Nanobody substitutions against a Paenibacillus DUF2564 protein

The target is a DUF2564 domain-containing protein from Paenibacillus, or possibly one domain of it.

Target sequence: MSRYDSSLQSQNPISQAQNSVEKAHNAVKQAESHPSGQMIEQAEAAVEKAQRSIEQASLSHNQEPVQLAADMLAEDESSLHSLKPIEE

Starting nanobody, numbered sequentially along its chain: QVQLVESGGALVQPGGSLRLSCAASGRTFDILPIRWYRQAPGKEREWVAYINLVLDLKLYEDSVKGRFTISRDDARNTVYLQMNSLKPEDTAVYYCAAKLLGQPIDQAYWGQGTQVTVSS

Co-folded model of the target and the binder:
Amino acid sequence: MSRYDSSLQSQNPISQAQNSVEKAHNAVKQAESHPSGQMIEQAEAAVEKAQRSIEQASLSHNQEPVQLAADMLAEDESSLHSLKPIEE
Amino acid sequence: QVQLVESGGALVQPGGSLRLSCAASGRTFDILPIRWYRQAPGKEREWVAYINLVLDLKLYEDSVKGRFTISRDDARNTVYLQMNSLKPEDTAVYYCAAKLLGQPIDQAYWGQGTQVTVSS
């Protein structure tokens, strides 16, 4: 039986960043569907957490997946910013 | 649509410094990440640096960390690559690129390139 360190794979900083970006994306999509101050704040918190996980992953030598995660998060951040209420 | 123009390439001695510019046009400059690549003759194009202003994030390839600094001037729609402590192995054509999400890097918006030569 081949031993895989699957727990190391799931704790890999790059994999953690990818998972955190996916969760932030889902939170942004929820805020888009059901805009409210609370949903926007929750999405903002998820984006902040994802950015910190990207910063941790950026210490790795393999930078291509880190860049992809950053590209994806930046798009979600921009979408979230556009959801802020405009009175009038 | 984004158009990119690199400038600042020159012949420099080892240990010298050079600043490259990547001037961008288009209304998405402030949200698209900008990447620098370089290509030496007969070699594959390699990534050098990345800037994402939305996230305030800068990334560097290991061999240039501490020597190269990427920055951006929003007023001039220009990204800079400050290259210090230059070595002969830094000799290459340097390109900047802007890539939409999901787009392969070969289909990104590329500049024409600027030649950097570090001659001993």

All structures and outcomes here are computed rather than measured, with changes in binding taken from how a structure prediction model scores each variant's interface.

1. Q: What does Tyr50Leu/Leu59His/Leu101Ile, spanning CDR2 and CDR3, do to the starting binder? A: It scores far below the start, which remains the incumbent. Originally, binder Tyr50 lies against target Gln67 and Ala70 and hydrogen-bonds to Asp71. Binder Leu59 also meets target Gln67, while binder Leu101 rests on target Asp71, Met72 and Glu75. The variant cannot be placed reliably. Losing the tyrosine's ring and hydroxyl is a plausible cause, though the other substitutions may contribute.

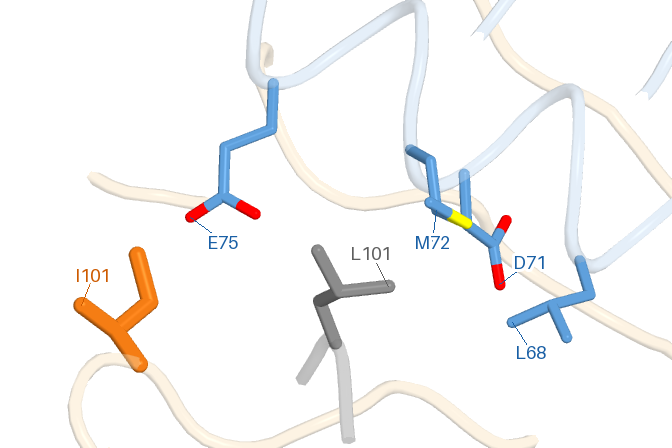
Leu101Ile laid onto the earlier pose, with the old side chain gray, the new one orange and target Leu68, Asp71, Met72 and Glu75 blue. These views use one predicted model apiece and draw its polar contacts as dashes; some don't hold up in repeat predictions, and the text doesn't count them.

2. Q: How does Ile31Val/Leu55Asp, in CDR1 and CDR2, fare? A: The predicted effect is strongly negative, and the start is kept. Binder Ile31 has no consistent partner, but Leu55 nestles among target Gln51, Ala70, Leu73 and Ala74, its backbone hydrogen-bonding to Gln51. No dependable binding position emerges for the variant. Aspartate probably suits this largely nonpolar helix surface poorly, since burying a charge without a partner is costly.

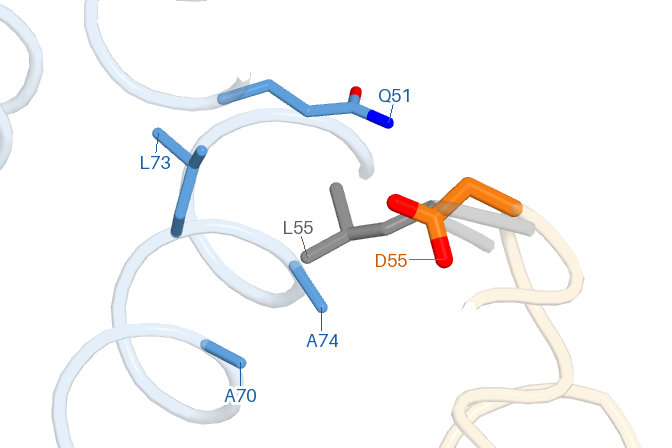
Leu55Asp laid onto the earlier pose, beside target Gln51, Ala70, Leu73 and Ala74.

3. Q: What follows from Val54Ile/Leu57Phe/Gln103Ile, in CDR2 and CDR3? A: The variant is superior by the score and becomes the incumbent. Binder Leu57 only grazes target Ile54, Glu55 and Ala70, whereas Phe57 presses against these and also Ser58 and Val66. The binder's own Ile54 keeps valine's contacts with target Ala74 and Glu77, and position 103 stays unengaged. Nearby, binder Leu59 gains target Val66, although the binder's Lys99 salt bridge and Leu101 contact with target Asp71 disappear. Fuller packing by the aromatic ring is the likeliest explanation, but it is not tested alone.

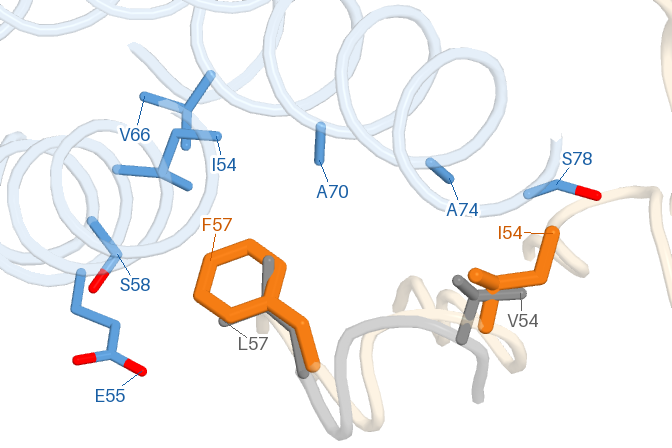
Leu57Phe and Val54Ile with target Ile54, Glu55, Ser58, Val66, Ala70 and Ala74.

4. Q: How does Tyr50Ile/Phe57Met, within CDR2, compare with the incumbent? A: It scores far below and is dropped. The substitutions remove binder Tyr50's hydroxyl, which bonds to target Asp71, and the rings covering the target from Ile54 across to Gln67 and Ala70. The new placement is uncertain. Both replacements are hydrophobic, suggesting that nonpolar character alone is insufficient at this pair of positions.

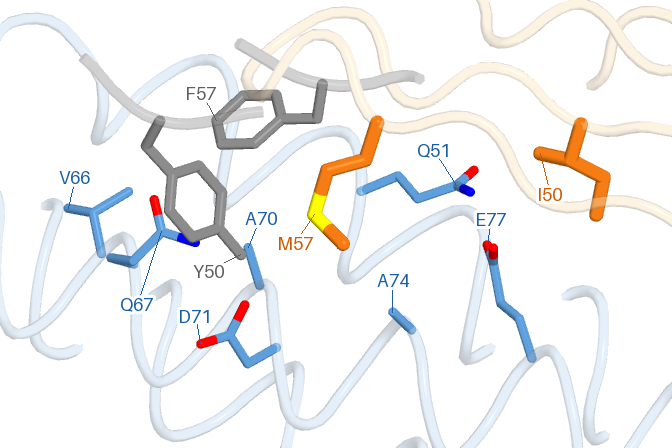
Phe57Met and Tyr50Ile with target Gln51, Val66, Gln67, Ala70 and Asp71.

5. Q: What is the effect of Asn52Ser/Leu101Ile, in CDR2 and CDR3? A: The predicted effect is large and negative, so the incumbent stands. Binder Asn52 hydrogen-bonds to the backbone of target Ala70, while Ser52 merely brushes target Ala74. At binder position 101, isoleucine retains target Met72 but trades Glu75 for Asp71. Serine may be too short to reach the backbone, although the altered CDR3 packing could also matter.

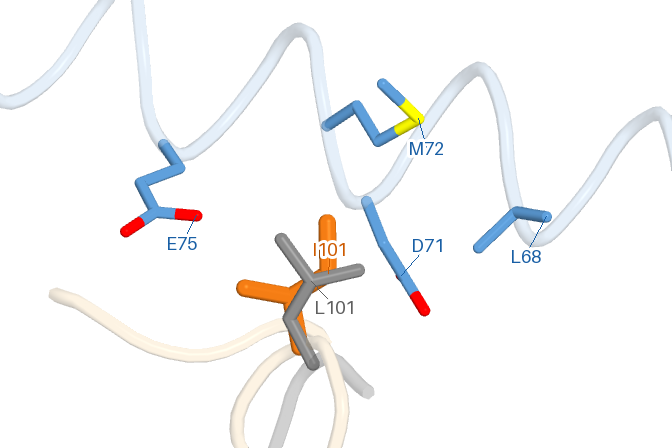
Leu101Ile with target Leu68, Asp71, Met72 and Glu75.

6. Q: Where does the CDR2 pair Tyr50Gly/Phe57Tyr leave the design? A: It is far inferior by the score and is set aside. Glycine removes the whole side chain that meets target Gln67, Ala70 and Asp71. Tyrosine at binder position 57 preserves a ring but adds a hydroxyl where phenylalanine meets target Ile54 and Val66. With no trustworthy pose, the gap at position 50 is only the likelier suspect.

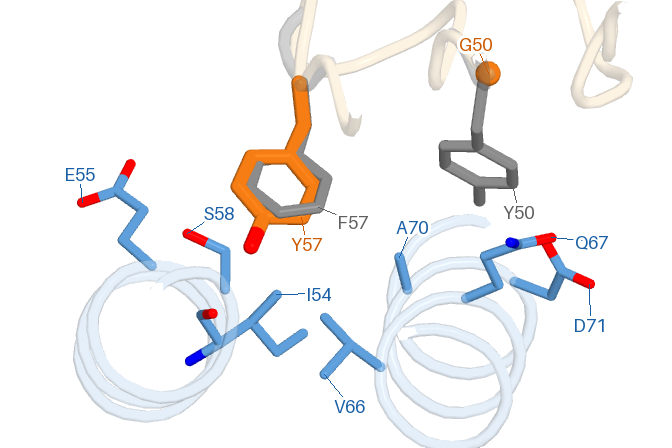
Phe57Tyr and Tyr50Gly laid onto the earlier pose, near target Ile54, Val66, Gln67, Ala70 and Asp71.

7. Q: What happens with Pro33His/Arg35Ser/Tyr50Asp, across CDR1 and CDR2? A: The variant falls far below the incumbent in score and is discarded. Binder Pro33 only skims target Asp71, but binder Arg35 forms a salt bridge with it and a hydrogen bond with target Gln67. Serine removes that positive charge, and aspartate puts a negative one where Tyr50 bonds to the same acid. Repulsion is a reasonable inference, though the new contacts cannot be assigned.

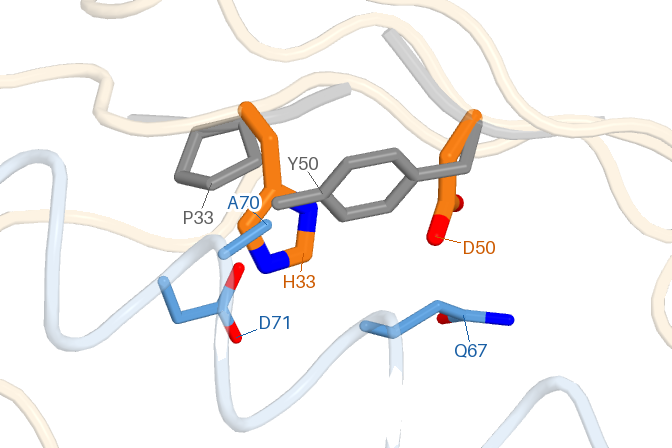
Tyr50Asp and Pro33His laid onto the earlier pose, near target Gln67, Ala70 and Asp71.

8. Q: How does Arg35Asn/Tyr50Thr, in the same loops, perform? A: Its predicted effect is strongly negative, leaving the incumbent in place. Binder Arg35 and Tyr50 both reach target Gln67 and Asp71. Their replacements can form hydrogen bonds, yet the model finds no convincing arrangement. These short, neutral side chains probably lack the reach, and neither can supply a salt bridge.

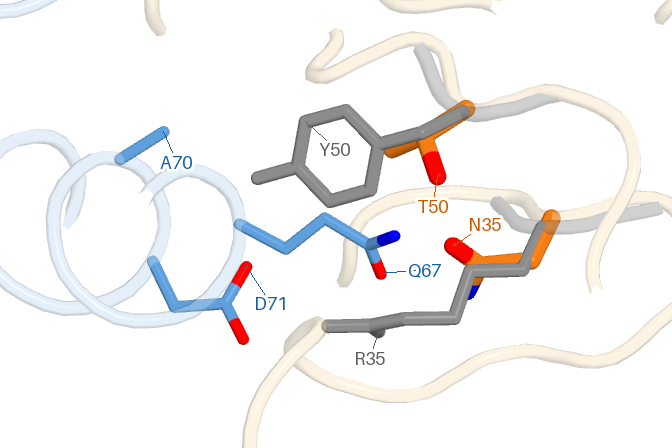
Tyr50Thr and Arg35Asn laid onto the earlier pose, near target Gln67, Ala70 and Asp71.

9. Q: What comes of Tyr50Leu/Leu55Thr in CDR2? A: By the score it is greatly inferior, and neither substitution is kept. Leucine cannot reproduce binder Tyr50's hydrogen bond to target Asp71. Threonine offers less nonpolar surface than binder Leu55 to target Ala70, Leu73 and Ala74. Either loss could explain why the variant has no well-defined position on the target.

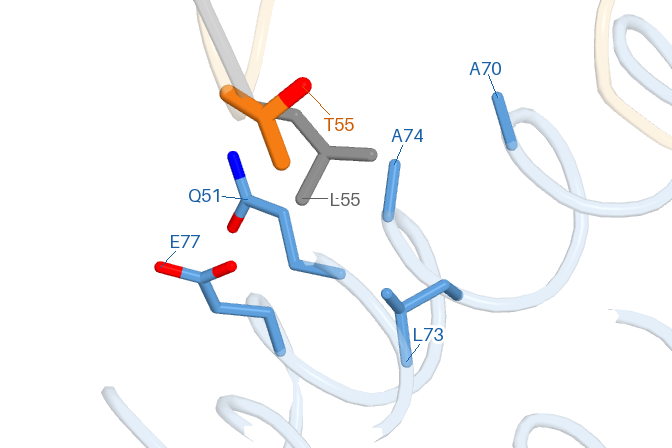
Leu55Thr laid onto the earlier pose, beside target Gln51, Ala70, Leu73, Ala74 and Glu77.

10. Q: What does Leu100Pro/Gln107Asp do in CDR3? A: It scores above the incumbent and replaces it. Neither binder position touches the target consistently, before or after, so the contacts do not explain this step. Proline restricts backbone motion and might steady the loop, but that is conjecture, and the aspartate could equally be responsible.

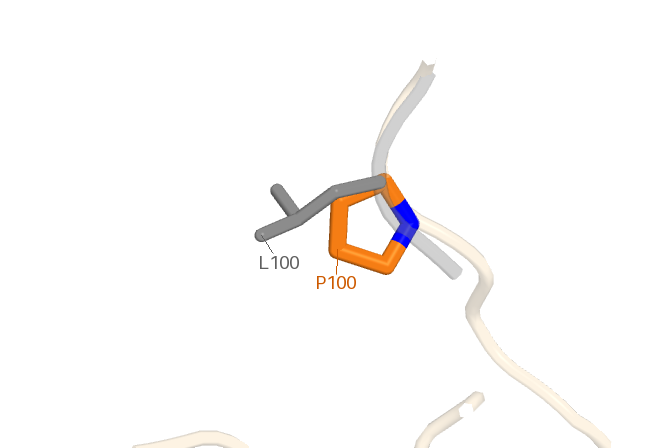
Leu100Pro, with no target residue near enough to be drawn.

11. Q: How does Arg35Lys/Phe57Val/Leu101Ile, with a substitution in each CDR, compare? A: The predicted effect is sharply negative, and the incumbent stays. Binder Lys35 preserves arginine's bonds to target Gln67 and Asp71, and binder Ile101 adds target Asp71 to Met72 and Glu75. Binder Val57, however, reaches only target Gln51 and Ile54, giving up Glu55, Ser58, Val66 and Ala70. Binder Leu55 also loses Ala70. Reduced CDR2 packing seems the likeliest cause, despite new contacts from framework Asp62 and Lys65 to target His61 and Ser60, respectively.

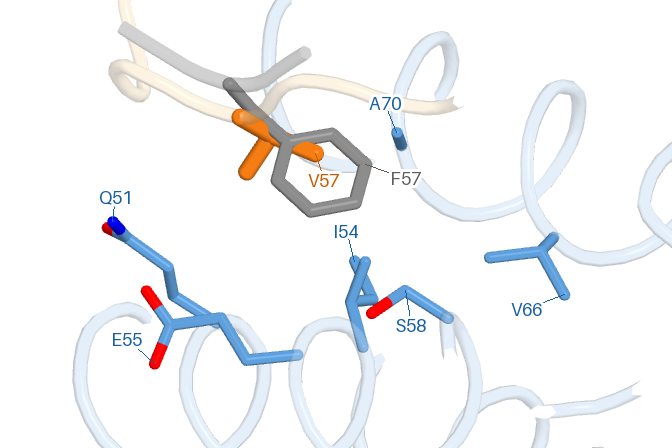
Phe57Val with target Gln51, Ile54, Glu55, Ser58, Val66 and Ala70.

12. Q: What results from Leu55Phe/Lys99Pro, in CDR2 and CDR3? A: The design scores far below the incumbent and is not retained. Binder Phe55 extends to target Val47 and Glu77 but loses Ala70 and the backbone hydrogen bond to Gln51. Binder Pro99 lacks lysine's faint contact with target Asp71, and binder Leu101 leaves target Met72 and Glu75. The binder does gain packing from Pro33 and Tyr50 on target Asp71, and a Gly102 backbone bond to target Glu75. The bulkier ring, a reshaped CDR3 or both may outweigh these gains.

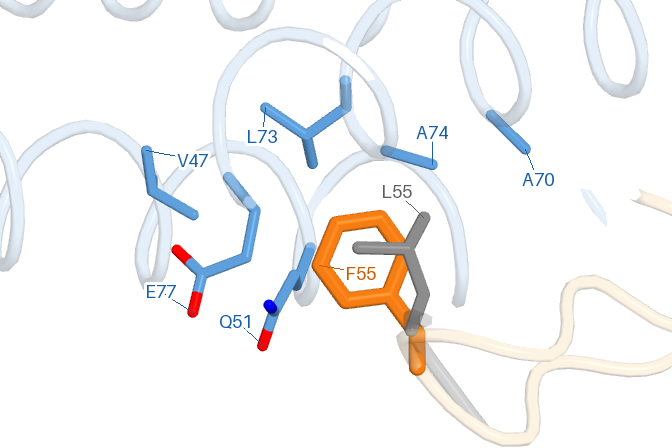
Leu55Phe with target Val47, Gln51, Ala70, Leu73, Ala74 and Glu77.

13. Q: How does the binder respond to Asn52Gly/Ile54Val in CDR2? A: It is far inferior by the score, so the incumbent continues. Binder Gly52 loses the bond to target Ala70's backbone, and binder Val54 keeps target Glu77 while exchanging Ala74 for His81. The nanobody shifts: its Leu55 leaves target Gln51, and its Tyr50 leaves target Gln67 and bonds to Ala70's backbone. Since valine at position 54 is accommodated in the starting design, losing asparagine is the more probable cause.

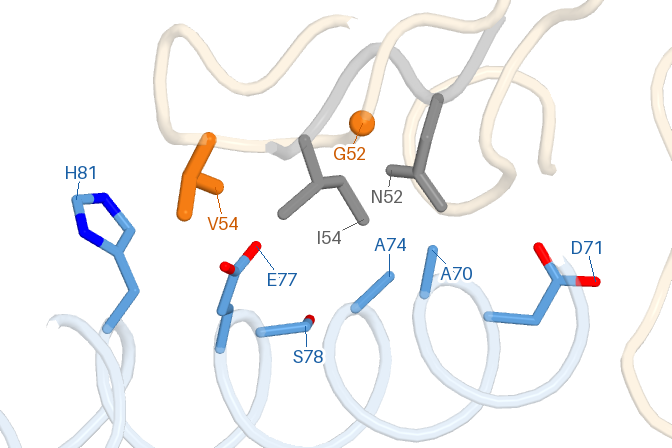
Ile54Val and Asn52Gly with target Ala70, Ala74, Glu77 and His81.

14. Q: What about Asn52His/Phe57Gly, also in CDR2? A: A large negative effect is predicted, and the pair is dropped. Histidine puts a bulkier group where binder Asn52 bonds to target Ala70, while glycine strips away the ring lying on target Ile54, Ser58 and Val66. Crowding and lost packing are both plausible, but the modelled complex is too uncertain to separate them.

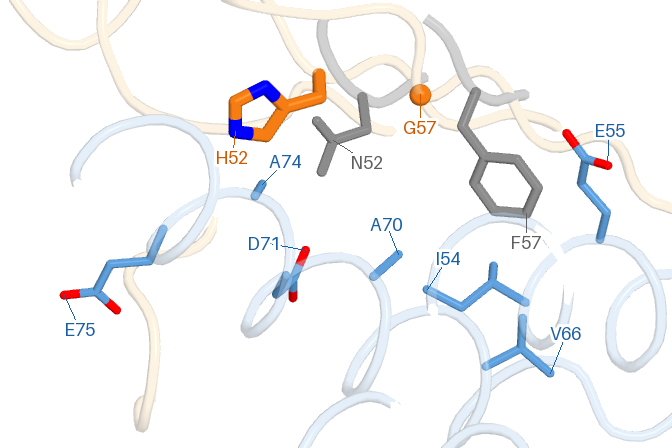
Asn52His and Phe57Gly with target Ile54, Glu55, Val66, Ala70, Asp71 and Ala74.

15. Q: How does Tyr50Asn/Asn52Ser fare in that loop? A: It scores far below the incumbent, which is retained. Both binder positions stay polar but become shorter, and no reliable pose results. The original hydrogen bonds, to target Asp71 and the backbone of Ala70, presumably depend on holding polar groups at a suitable distance and angle.

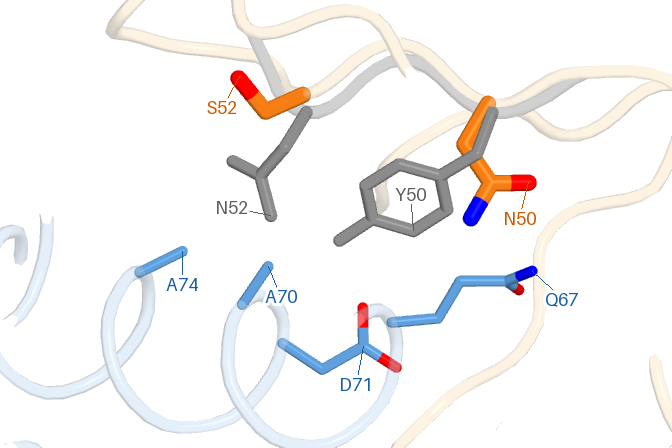
Tyr50Asn and Asn52Ser laid onto the earlier pose, near target Gln67, Ala70, Asp71 and Ala74.

16. Q: What is the outcome of Tyr50Lys/Phe57Trp in CDR2? A: The variant is greatly inferior by the score and goes no further. Lysine could in principle pair with target Asp71, but it lacks the flat ring that binder Tyr50 lays on target Gln67 and Ala70. Tryptophan may be too large for Phe57's place beside target Ile54 and Val66. Both readings are tentative because the variant's placement is unresolved.

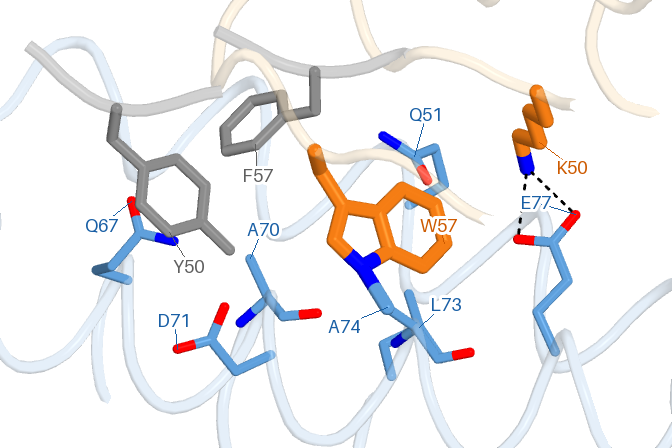
Phe57Trp and Tyr50Lys with target Gln51, Gln67, Ala70, Asp71, Leu73 and Ala74.

17. Q: What does Asp30Ser/Pro33Ser do in CDR1? A: The predicted effect is positive, making this variant the incumbent. Where binder Pro33 makes only glancing contact, Ser33 hydrogen-bonds to target Asp71. Binder Leu32 now settles on target Ala74 and Glu75, and binder Lys99 on target Asp71, although binder Leu101 loses target Met72. Position 30 has no lasting contact in either form. The new bond and packing probably help, but removing a negative charge from a binder facing an acidic helix could also contribute.

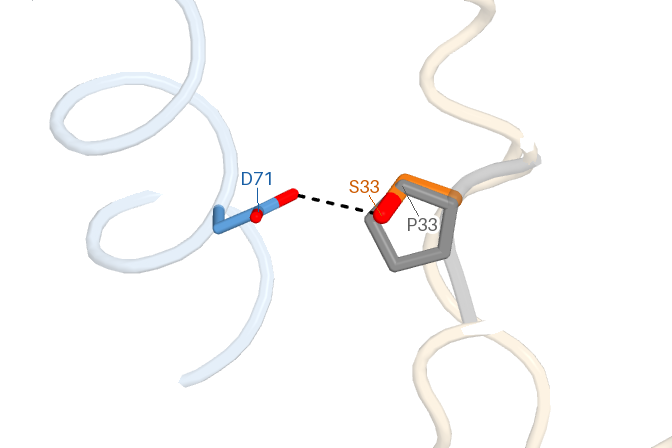
Pro33Ser with target Asp71.

18. Q: How does Arg35Tyr/Tyr50Arg/Pro100Val, spread over the CDRs, compare? A: It scores far below the incumbent and is not adopted. Binder positions 35 and 50, both partners of target Gln67 and Asp71, exchange side chains, while valine replaces a proline that lightly touches target Glu75. The model cannot settle on a pose. The exact placement of charge and ring appears to matter, though a change in CDR3 shape may share the responsibility.

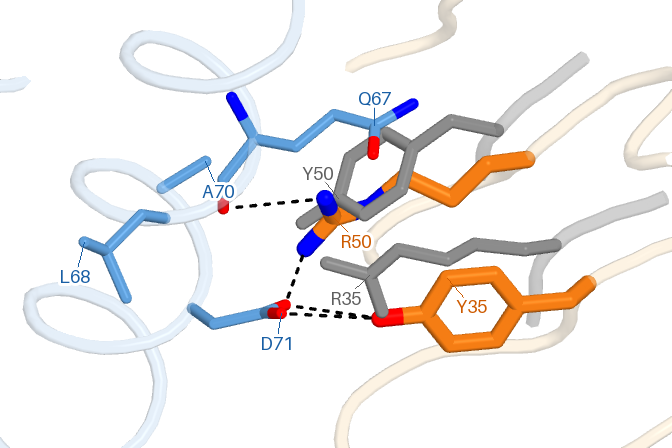
Tyr50Arg and Arg35Tyr with target Gln67, Leu68, Ala70 and Asp71.

The best design overall comes from step 17 and carries Asp30Ser/Pro33Ser/Val54Ile/Leu57Phe/Leu100Pro/Gln103Ile/Gln107Asp. It scores far above the start, and its interface is predicted with confidence.

Final sequence: QVQLVESGGALVQPGGSLRLSCAASGRTFSILSIRWYRQAPGKEREWVAYINLILDFKLYEDSVKGRFTISRDDARNTVYLQMNSLKPEDTAVYYCAAKPLGIPIDDAYWGQGTQVTVSS

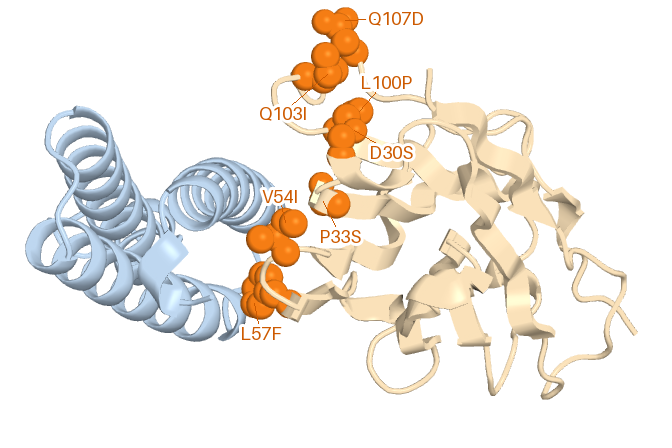
The whole final complex, with the target pale blue, the binder pale orange and side chains that differ from the start as orange spheres.

The predictions favor a binder that surrounds target Asp71 with complementary partners: a long positive side chain at position 35, tyrosine at 50 and a small hydrogen-bond donor, serine, at 33. Binder Arg35 and Tyr50 also engage target Gln67, alongside framework Trp47, while asparagine at 52 reaches the backbone of target Ala70.

Beside this polar center, they favor closely fitted hydrophobic side chains: leucine at 55 against target Ala70, Leu73 and Ala74, and phenylalanine at 57 spanning target Ile54 and Val66. Binder Leu32, Ile54, Leu59 and Leu101 extend the packing, and binder Lys99 pairs with target Glu75.

The predictions disfavor variants that replace Tyr50 or Asn52, remove the charge at 35, make 55 polar or bulkier, or shrink 57. Because every step combines substitutions, these preferences are inferred from recurring patterns, and none is established for a single position alone.